User: The target is a UPF0102 family protein from Bacteroidota, SAMN05216518_1239, possibly just one domain of it.

Target sequence: MAEHNRIGNEGEDAAVDYLVRLGYDILHRNWRFGHYELDIVAYDPDDKKVAVIEVKTRSTIDFGNPEDAVTEGKIRRIVSATDAYINEYDVDEDVRFDVMSVVKSSDSGWKICHIKDAFFPPLWE

Starting minibinder: RRKYKMVSEESFEENFQRLMQLAADLLEEVAEAEKRLEEGGDEEEVREEIIALLYIISDILQLASYNLPVFLRAQ

The two are predicted to dock like this:
């Protein structure tokens, strides 16, 4: 349990570092409000949007990690949490939803794929 | 509502195509990594690179399935 949480925290650290090197402004990490959770909320100055970023962390040496896919249910929870975030901080910027897939190798390196506009809110509610 | 990008069924389809192209590009990286192995590259490093690429491709394909046009006909 502690090792699993530590690897996930390292993956978020790697994602934040990647975003900062690209010029993003990190607004919140691990934002929690009641049962709502968001991994990273950042401002993309090139697109002038607030990016809500879900980080999916894996390791090439930790086979069988039960990390789940970004399912429709997870998407709905992220969208609901983002609505709460927007209301809490009076966000005026347009919002987009990204996924960062980060994979740790045995040499402490990370392979990172930042998938911008990974999903949109469902059209049907 | 200006906070979310106003999207349409066309936006979902464009996103699906974009994600599929990204997955295809990463599969080319897998093929290039296999070449490095055959050219005497470090077996463990190449294996780990391929595993990482496959994990990323899997994530992209799952996201693409959410953007697939058949989703657009669901109620």
């Amino acid at each position: 349990m502690a090792e699993h949480n530590r690897i996930g925290n390292e993956g978020e650290d790697a994602a934040v570092d990647y975003l900062v090197r690209l010029g993003y402004d990190i607004l919140h990490r691990n934002w929690r409000f009641g049962h709502y959770e968001l991994d990273i909320v950042a401002y993309d100055p090139d697109d002038k949007k607030v990016a809500v970023i879900e980080v999916k962390t894996r390791s090439t040496i930790d086979f069988g990690n039960p990390e789940d896919a970004v399912t429709e249910g997870k998407i709905r929870r992220i969208v609901s949490a983002t609505d709460a975030y927007i209301n809490e901080y009076d966000v005026d910027e347009d919002v987009r939803f990204d996924v960062m897939s980060v994979v740790k190798s045995s040499d402490s390196g990370w392979k990172i794929c930042h998938i911008k506009d990974a999903f949109f809110p469902p059209l049907w509610e | 509502r200006r906070k979310y990008k106003m999207v349409s069924e066309e936006s979902f389809e464009e996103n699906f195509q974009r994600l599929m192209q990204l997955a295809a590009d990463l599969l080319e990286e897998v093929a290039e990594a296999e070449k490095r192995l055959e050219e005497g590259g470090d077996e463990e490093e190449v294996r780990e690179e391929i595993i990482a690429l496959l994990y990323i491709i899997s994530d992209i394909l799952q996201l693409a399935s959410y953007n697939l046009p058949v989703f657009l006909r669901a109620q």

Where does the binder sit?

Reply: Its second helix lies across target strands bearing Arg58, Val103 and Ile115. Its opening loop reaches target Ile86 and Val95, and its first helix meets the loop around target Phe120. All structures here are computed, so every effect on binding is a prediction rather than a measurement.

User: Binder Asn15, in the first helix, hydrogen-bonds to the backbone of target Asp117 and rests on Phe120. Does Asn15Gln leave affinity intact?

Reply: Yes, predicted affinity is about the same. The longer amide keeps both contacts and also reaches the backbone of target Ala118, to no evident benefit. The starting design remains the baseline.

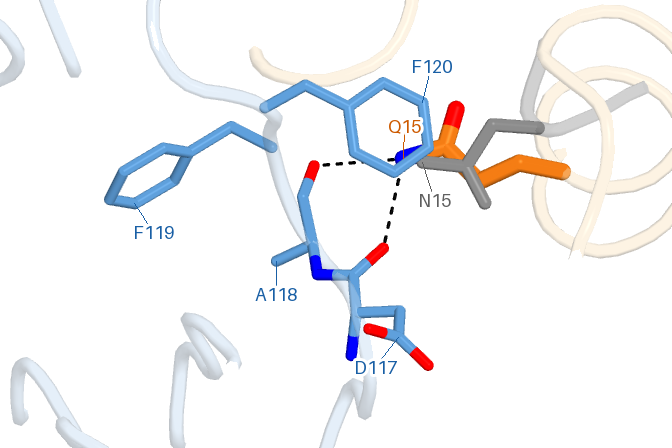
Asn15Gln beside target Asp117, Ala118 and Phe120, with the old side chain gray, the new one orange and target residues blue. In every panel, a dashed line is a polar contact in that particular model; some don't hold up in repeat predictions, and the text doesn't count them.

User: Binder Phe12 lies against target Phe120 and Leu123, and binder Ala52, in the second helix, against target Val103 and Lys111. Can Phe12Tyr + Ala52Asp be regarded as beneficial?

Reply: No, it is predicted to be detrimental. Tyrosine adds a hydrogen bond to the backbone of target Pro121, and aspartate one to Ser105. Placing polar groups against nonpolar surface may cost more than these bonds return, though either replacement could be responsible.

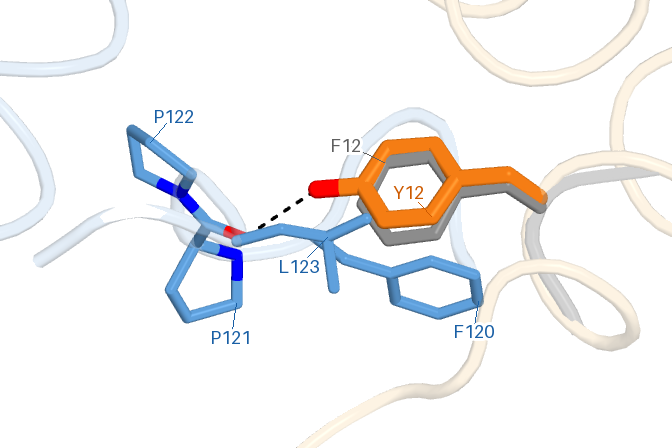
Phe12Tyr with target Phe120, Pro121 and Leu123.

User: Binder Ile51 touches target Thr60. Would the Ile51Lys candidate be preferred over the baseline?

Reply: No, neither is predicted to bind better. Lysine keeps that contact and adds target Phe63. Its hydrocarbon stem can probably stand in for isoleucine.

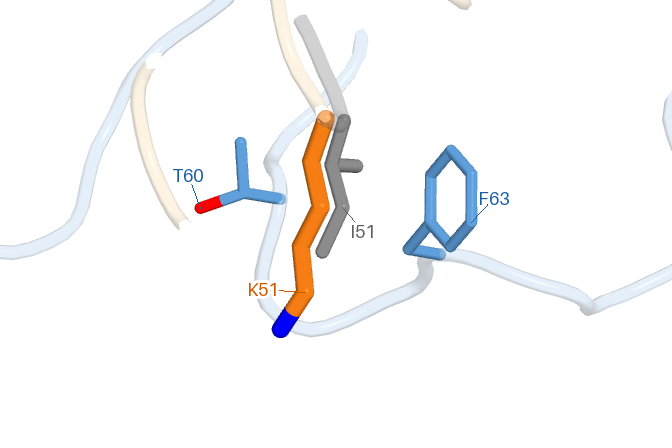
Ile51Lys with target Thr60 and Phe63.

User: Binder Glu48 touches target Thr60 and hydrogen-bonds to Ser106. Will the target be bound less tightly after Glu48Ser?

Reply: No, about equally tightly in the prediction. Serine bonds instead to target Thr60 and the Ser105 backbone, perhaps an even trade. The baseline stays.

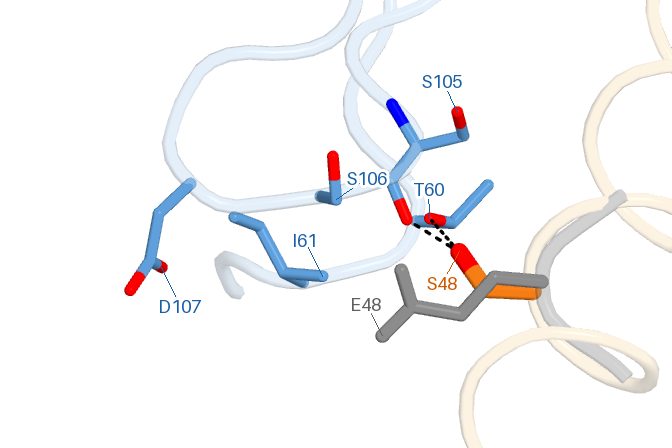
Glu48Ser with target Thr60, Ser105 and Ser106.

User: Binder Leu72 and Gln75, near the chain's end, have no lasting target contact. Does affinity survive Leu72Phe + Gln75Asn?

Reply: Yes, computed affinity hardly moves. Neither new residue engages the target either, which likely explains it.

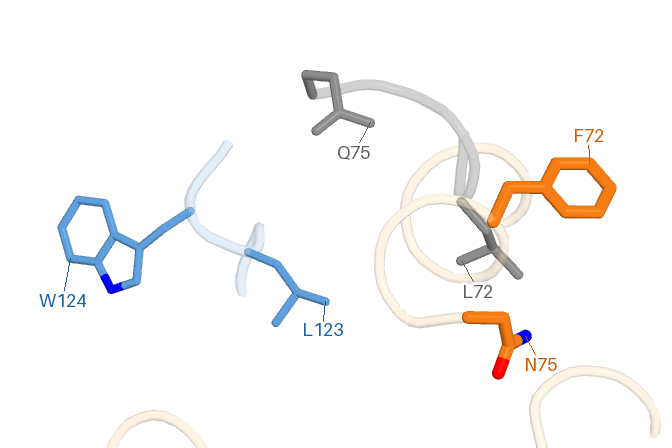
Leu72Phe + Gln75Asn with target Leu123 and Trp124.

User: Binder Arg18, in the first helix, hydrogen-bonds to the backbones of target Lys116 and Asp117. Is Arg18Gln beneficial?

Reply: Yes, predicted binding improves, and this becomes the baseline. Glutamine keeps only the Lys116 bond. Elsewhere, binder Lys3 gains contacts with target Asp92 and Val95, while binder Phe12 and Ile60 lose packing. A smaller, neutral amide may sit more comfortably beside the positive lysine, but the contacts alone do not explain the gain.

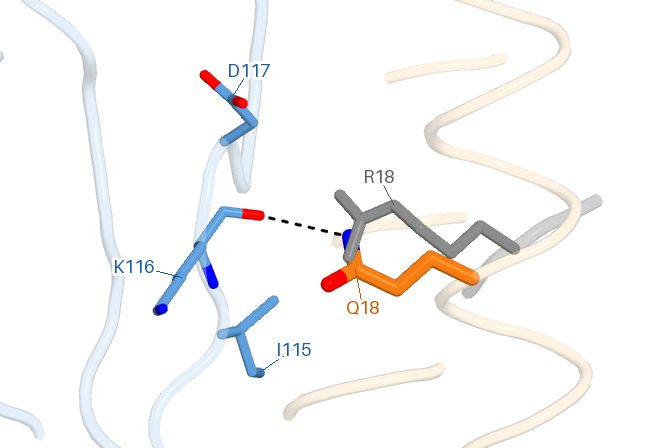
Arg18Gln with target Ile115, Lys116 and Asp117.

User: In the second helix, binder Tyr55 lies on target Arg58 and Val103, and binder Val70 on target Pro122. Would Tyr55Arg + Val70Phe be preferred?

Reply: No, the baseline is predicted to bind far better. The arginine hydrogen-bonds to target backbone around Ser59 and Asp62 but gives up the tyrosine's packing, while the phenylalanine meets target Phe120 and Leu123. Replacing a ring with a positive charge beside target Arg58 is a plausible cause, though the added bulk at position 70 may also matter.

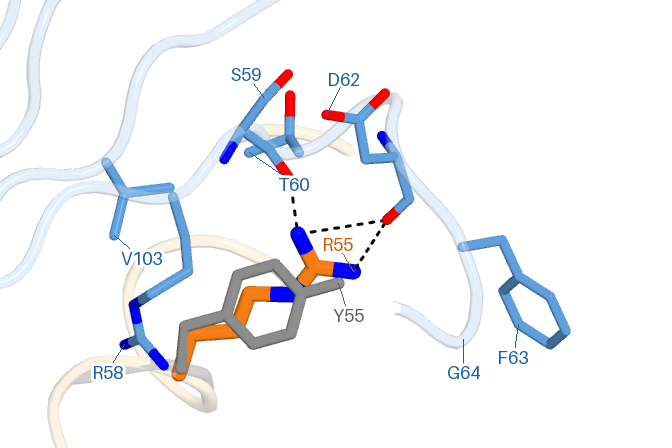
Tyr55Arg with target Arg58, Ser59, Asp62 and Val103.

User: Binder Lys3, in the opening loop, touches target Ile86, Asp92 and Val95, and hydrogen-bonds to the backbones of the last two. Will binding be weaker after Lys3Asp?

Reply: Yes, it is predicted to be much weaker. Aspartate holds none of those contacts. It lacks lysine's long stem, and its charge is probably repelled by target Asp92, Glu93 and Asp94.

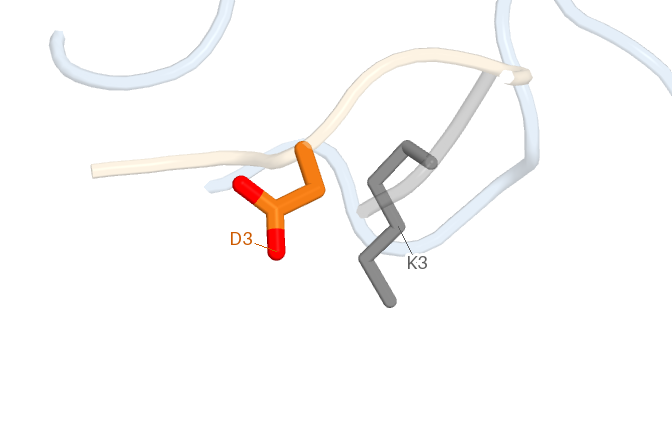
Lys3Asp, with the old binder laid onto the new pose and no target residue near enough to draw.

User: Binder Met6, in the same loop, lies along target Pro121, Pro122 and Leu123, and binder Ser11 touches target Phe120. Does Met6Gly + Ser11Arg leave affinity intact?

Reply: No, predicted affinity drops. Glycine loses the methionine's contacts, while arginine stays on target Phe120 and forms a salt bridge with Asp117. Lost nonpolar packing and a floppier loop may outweigh that bridge, but the two effects are not separated.

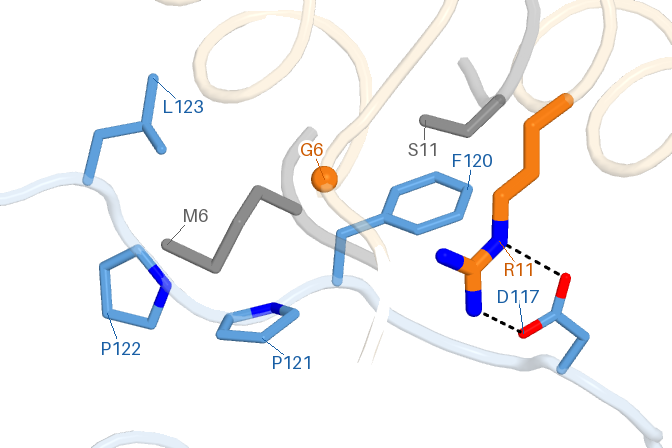
Met6Gly + Ser11Arg with target Asp117, Phe120, Pro121, Pro122 and Leu123.

User: Binder Leu22 touches target Ile115, and binder Leu63 nestles among target Val99, Ile115 and Ala118. Can Leu22Phe + Leu63Ala be regarded as beneficial?

Reply: No, it is predicted to be highly detrimental. Phenylalanine meets target Cys113 instead, and alanine reaches only Ala118. Both positions thus let go of target Ile115, probably leaving this hydrophobic patch poorly filled, though their shares of the loss are unknown.

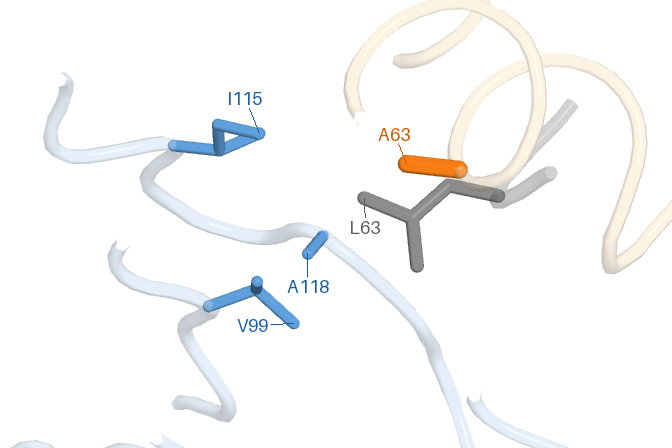
Leu63Ala with target Val99, Ile115 and Ala118.

User: Binder Lys3 still touches target Ile86, Asp92 and Val95, and binder Glu48 bonds to target Ser106. Would Lys3Tyr + Glu48Arg be preferred?

Reply: No, the baseline binds better in the prediction. Tyrosine keeps the packing and the backbone pairing with target Val95, but loses the Asp92 bond. Arginine leaves target Ser106 for Thr60 and Ile61. Removing a positive charge from beside the acidic loop may hurt, although the arginine could contribute too.

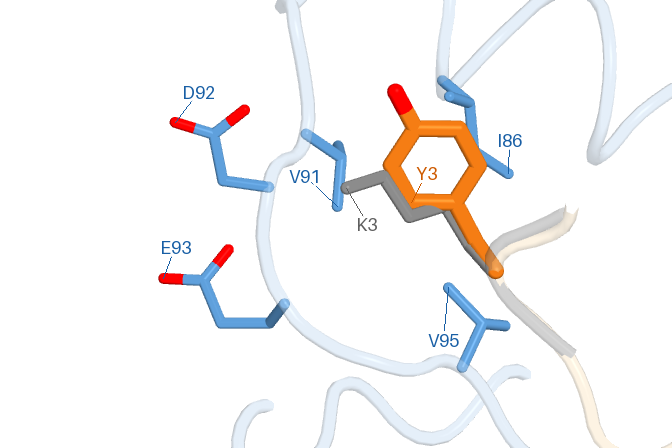
Lys3Tyr with target Ile86, Asp92, Glu93 and Val95.

User: Binder Gln18 bonds to the backbone of target Lys116. Will the target be held less tightly after Gln18Tyr?

Reply: Yes, far less tightly, as modelled. The ring loses that bond and only grazes target His114, Ile115 and Lys116. Binder Phe12 and Ile60 regain packing, but binder Lys3 loses its contacts with target Asp92. Arginine, glutamine and tyrosine together suggest that this position wants a modestly sized, flexible hydrogen-bonding group.

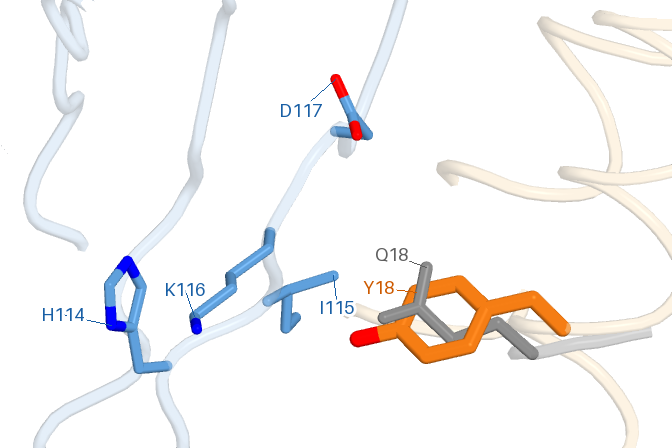
Gln18Tyr with target His114, Ile115 and Lys116.

User: Binder Asn15 now bonds to the backbones of target Asp117 and Ala118 and rests on Phe120, while binder Arg73 just brushes target Glu72. Does Asn15Gln + Arg73Lys leave affinity intact?

Reply: Predicted affinity actually increases, making this the baseline. Glutamine keeps the contacts with target Ala118 and Phe120, lysine grazes Leu123, and binder Phe12 returns to target Phe120. That restored packing may help. Asn15Gln alone made little difference on the starting design, so the gain could come from the lysine, the pair, or the presence of binder Gln18.

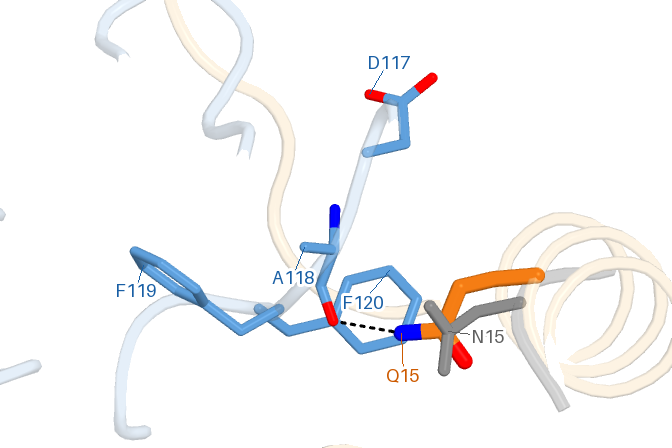
Asn15Gln with target Asp117, Ala118, Phe119 and Phe120.

User: Binder Ile51 touches target Thr60 and Phe63, and binder Gln62 lightly brushes target Ala69 and Val70. Is Ile51Thr + Gln62Asn beneficial?

Reply: No, it is predicted to be inconsequential. Threonine keeps only target Thr60, while asparagine touches Ala69 and bonds to the backbone of target Val70. Binder Ala52 and Leu53 lose touch with target Lys111. These shifts seem to matter little overall, and the baseline stands.

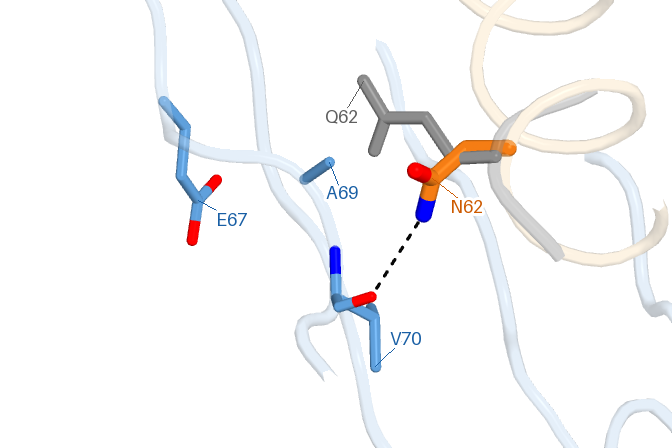
Gln62Asn with target Glu67, Ala69 and Val70.

User: In the first helix, binder Leu22 touches target Ile115, while binder Leu26 has no steady partner on the target. Would Leu22Met + Leu26His be preferred?

Reply: No, the baseline is expected to bind better. Methionine stays on target Ile115 and histidine reaches Cys113, but binder Ile56 loses target Ser101 and Val103, and binder Asn67 loses target Phe119. The pair may disturb how the second helix sits.

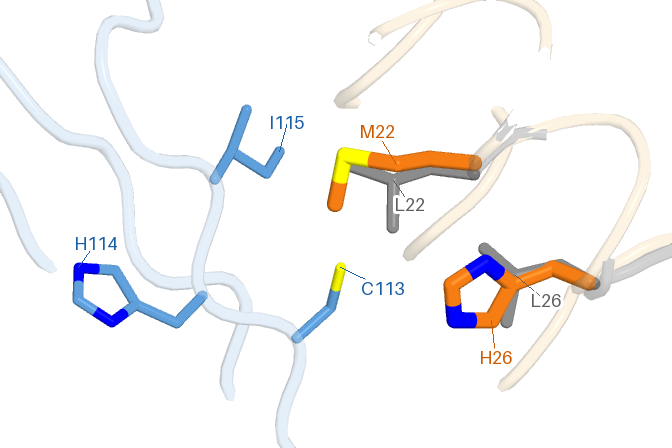
Leu22Met + Leu26His with target Cys113, His114 and Ile115.

User: Take binder Ile51 again, against target Thr60 and Phe63. Will binding be weaker after Ile51Thr alone?

Reply: No, it is predicted to be about equal. Threonine retains target Thr60 and gives up Phe63. As with lysine earlier, the position seems tolerant, and the Phe63 contact dispensable.

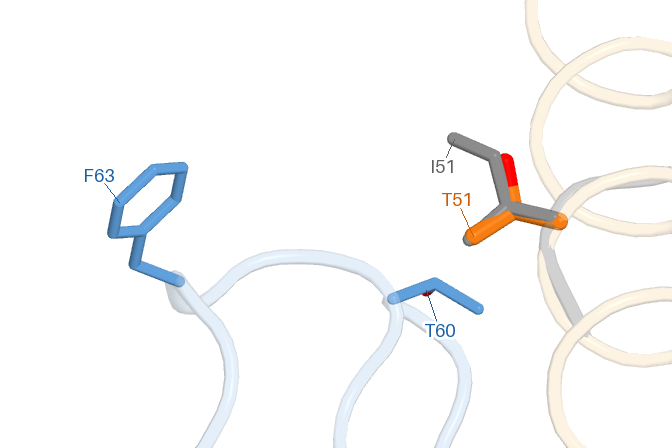
Ile51Thr with target Thr60 and Phe63.

User: Binder Leu26 makes no steady target contact. Does Leu26His by itself leave affinity intact?

Reply: No, predicted affinity drops. Histidine again reaches target Cys113, but binder Tyr4, Phe12 and Ile56 each lose some packing. Leucine may support the binder's own helix pairing in a way a polar ring cannot. This replacement could account for the earlier loss with Leu22Met + Leu26His.

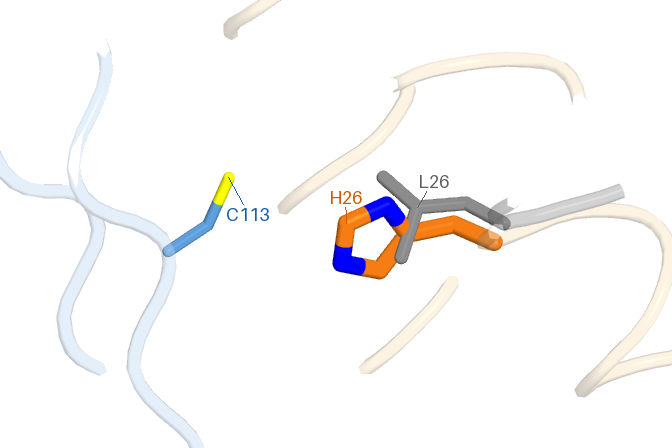
Leu26His with target Cys113.

User: Binder Leu22 rests on target Ile115, and binder Ile51 on target Thr60 and Phe63. Can Leu22Met + Ile51Thr be regarded as beneficial?

Reply: No, predicted binding is essentially unchanged, so the baseline stays. Methionine keeps target Ile115, and threonine keeps Thr60. Since Ile51Thr alone also changes little, methionine appears to be an adequate, similarly nonpolar substitute for leucine.

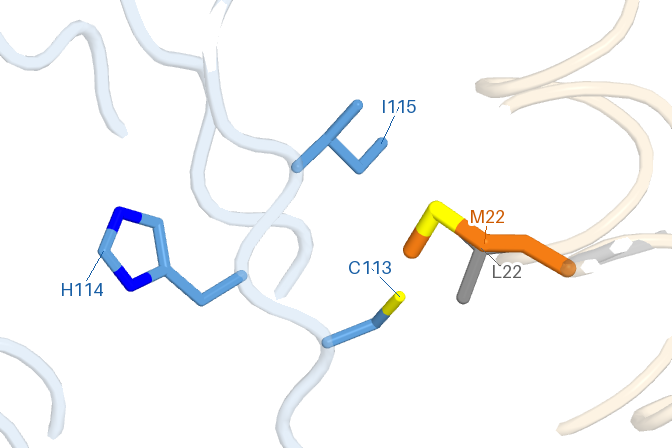
Leu22Met with target Cys113, His114 and Ile115.

User: Which design is best overall?

Reply: The one carrying Asn15Gln + Arg18Gln + Arg73Lys. It is predicted to bind far better than the starting design, and its interface is modelled with confidence.

Final sequence: RRKYKMVSEESFEEQFQQLMQLAADLLEEVAEAEKRLEEGGDEEEVREEIIALLYIISDILQLASYNLPVFLKAQ

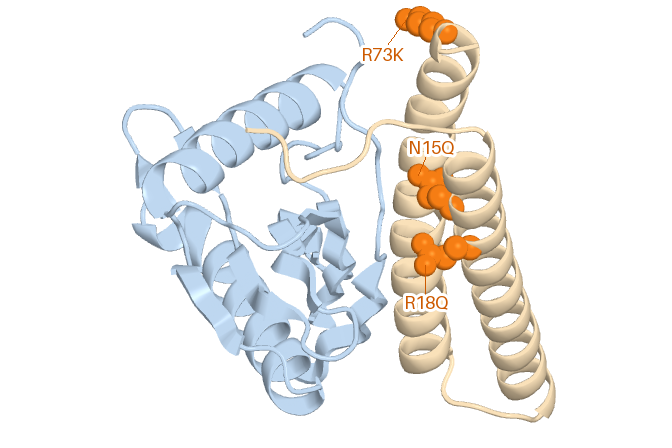
The final complex, with the target pale blue, the binder pale orange and side chains that differ from the start as orange spheres.

User: What does this target want from a binder?

Reply: The predictions favor lysine at binder position 3, beside the target's acidic loop, and glutamine at 18, bonding to the backbone of target Lys116. An amide at 15 suits the backbone near target Ala118, and the best design pairs glutamine there with lysine at 73.

They also favor keeping the nonpolar packing, though the evidence comes largely from paired replacements: binder Met6 and Phe12 on the target's Phe120 to Leu123 loop, Ala52 and Tyr55 over target Val103, and Leu63 with leucine or methionine at 22 around target Ile115. Binder Tyr4, Tyr66 and Asp59, which forms a salt bridge with target Arg58, are well engaged in the model but never varied. Binder positions 48, 51, 62, 72 and 75 accept some change.

The predictions argue against aspartate at binder position 3, tyrosine at 18, histidine at 26, and giving up nonpolar packing for an extra hydrogen bond or salt bridge.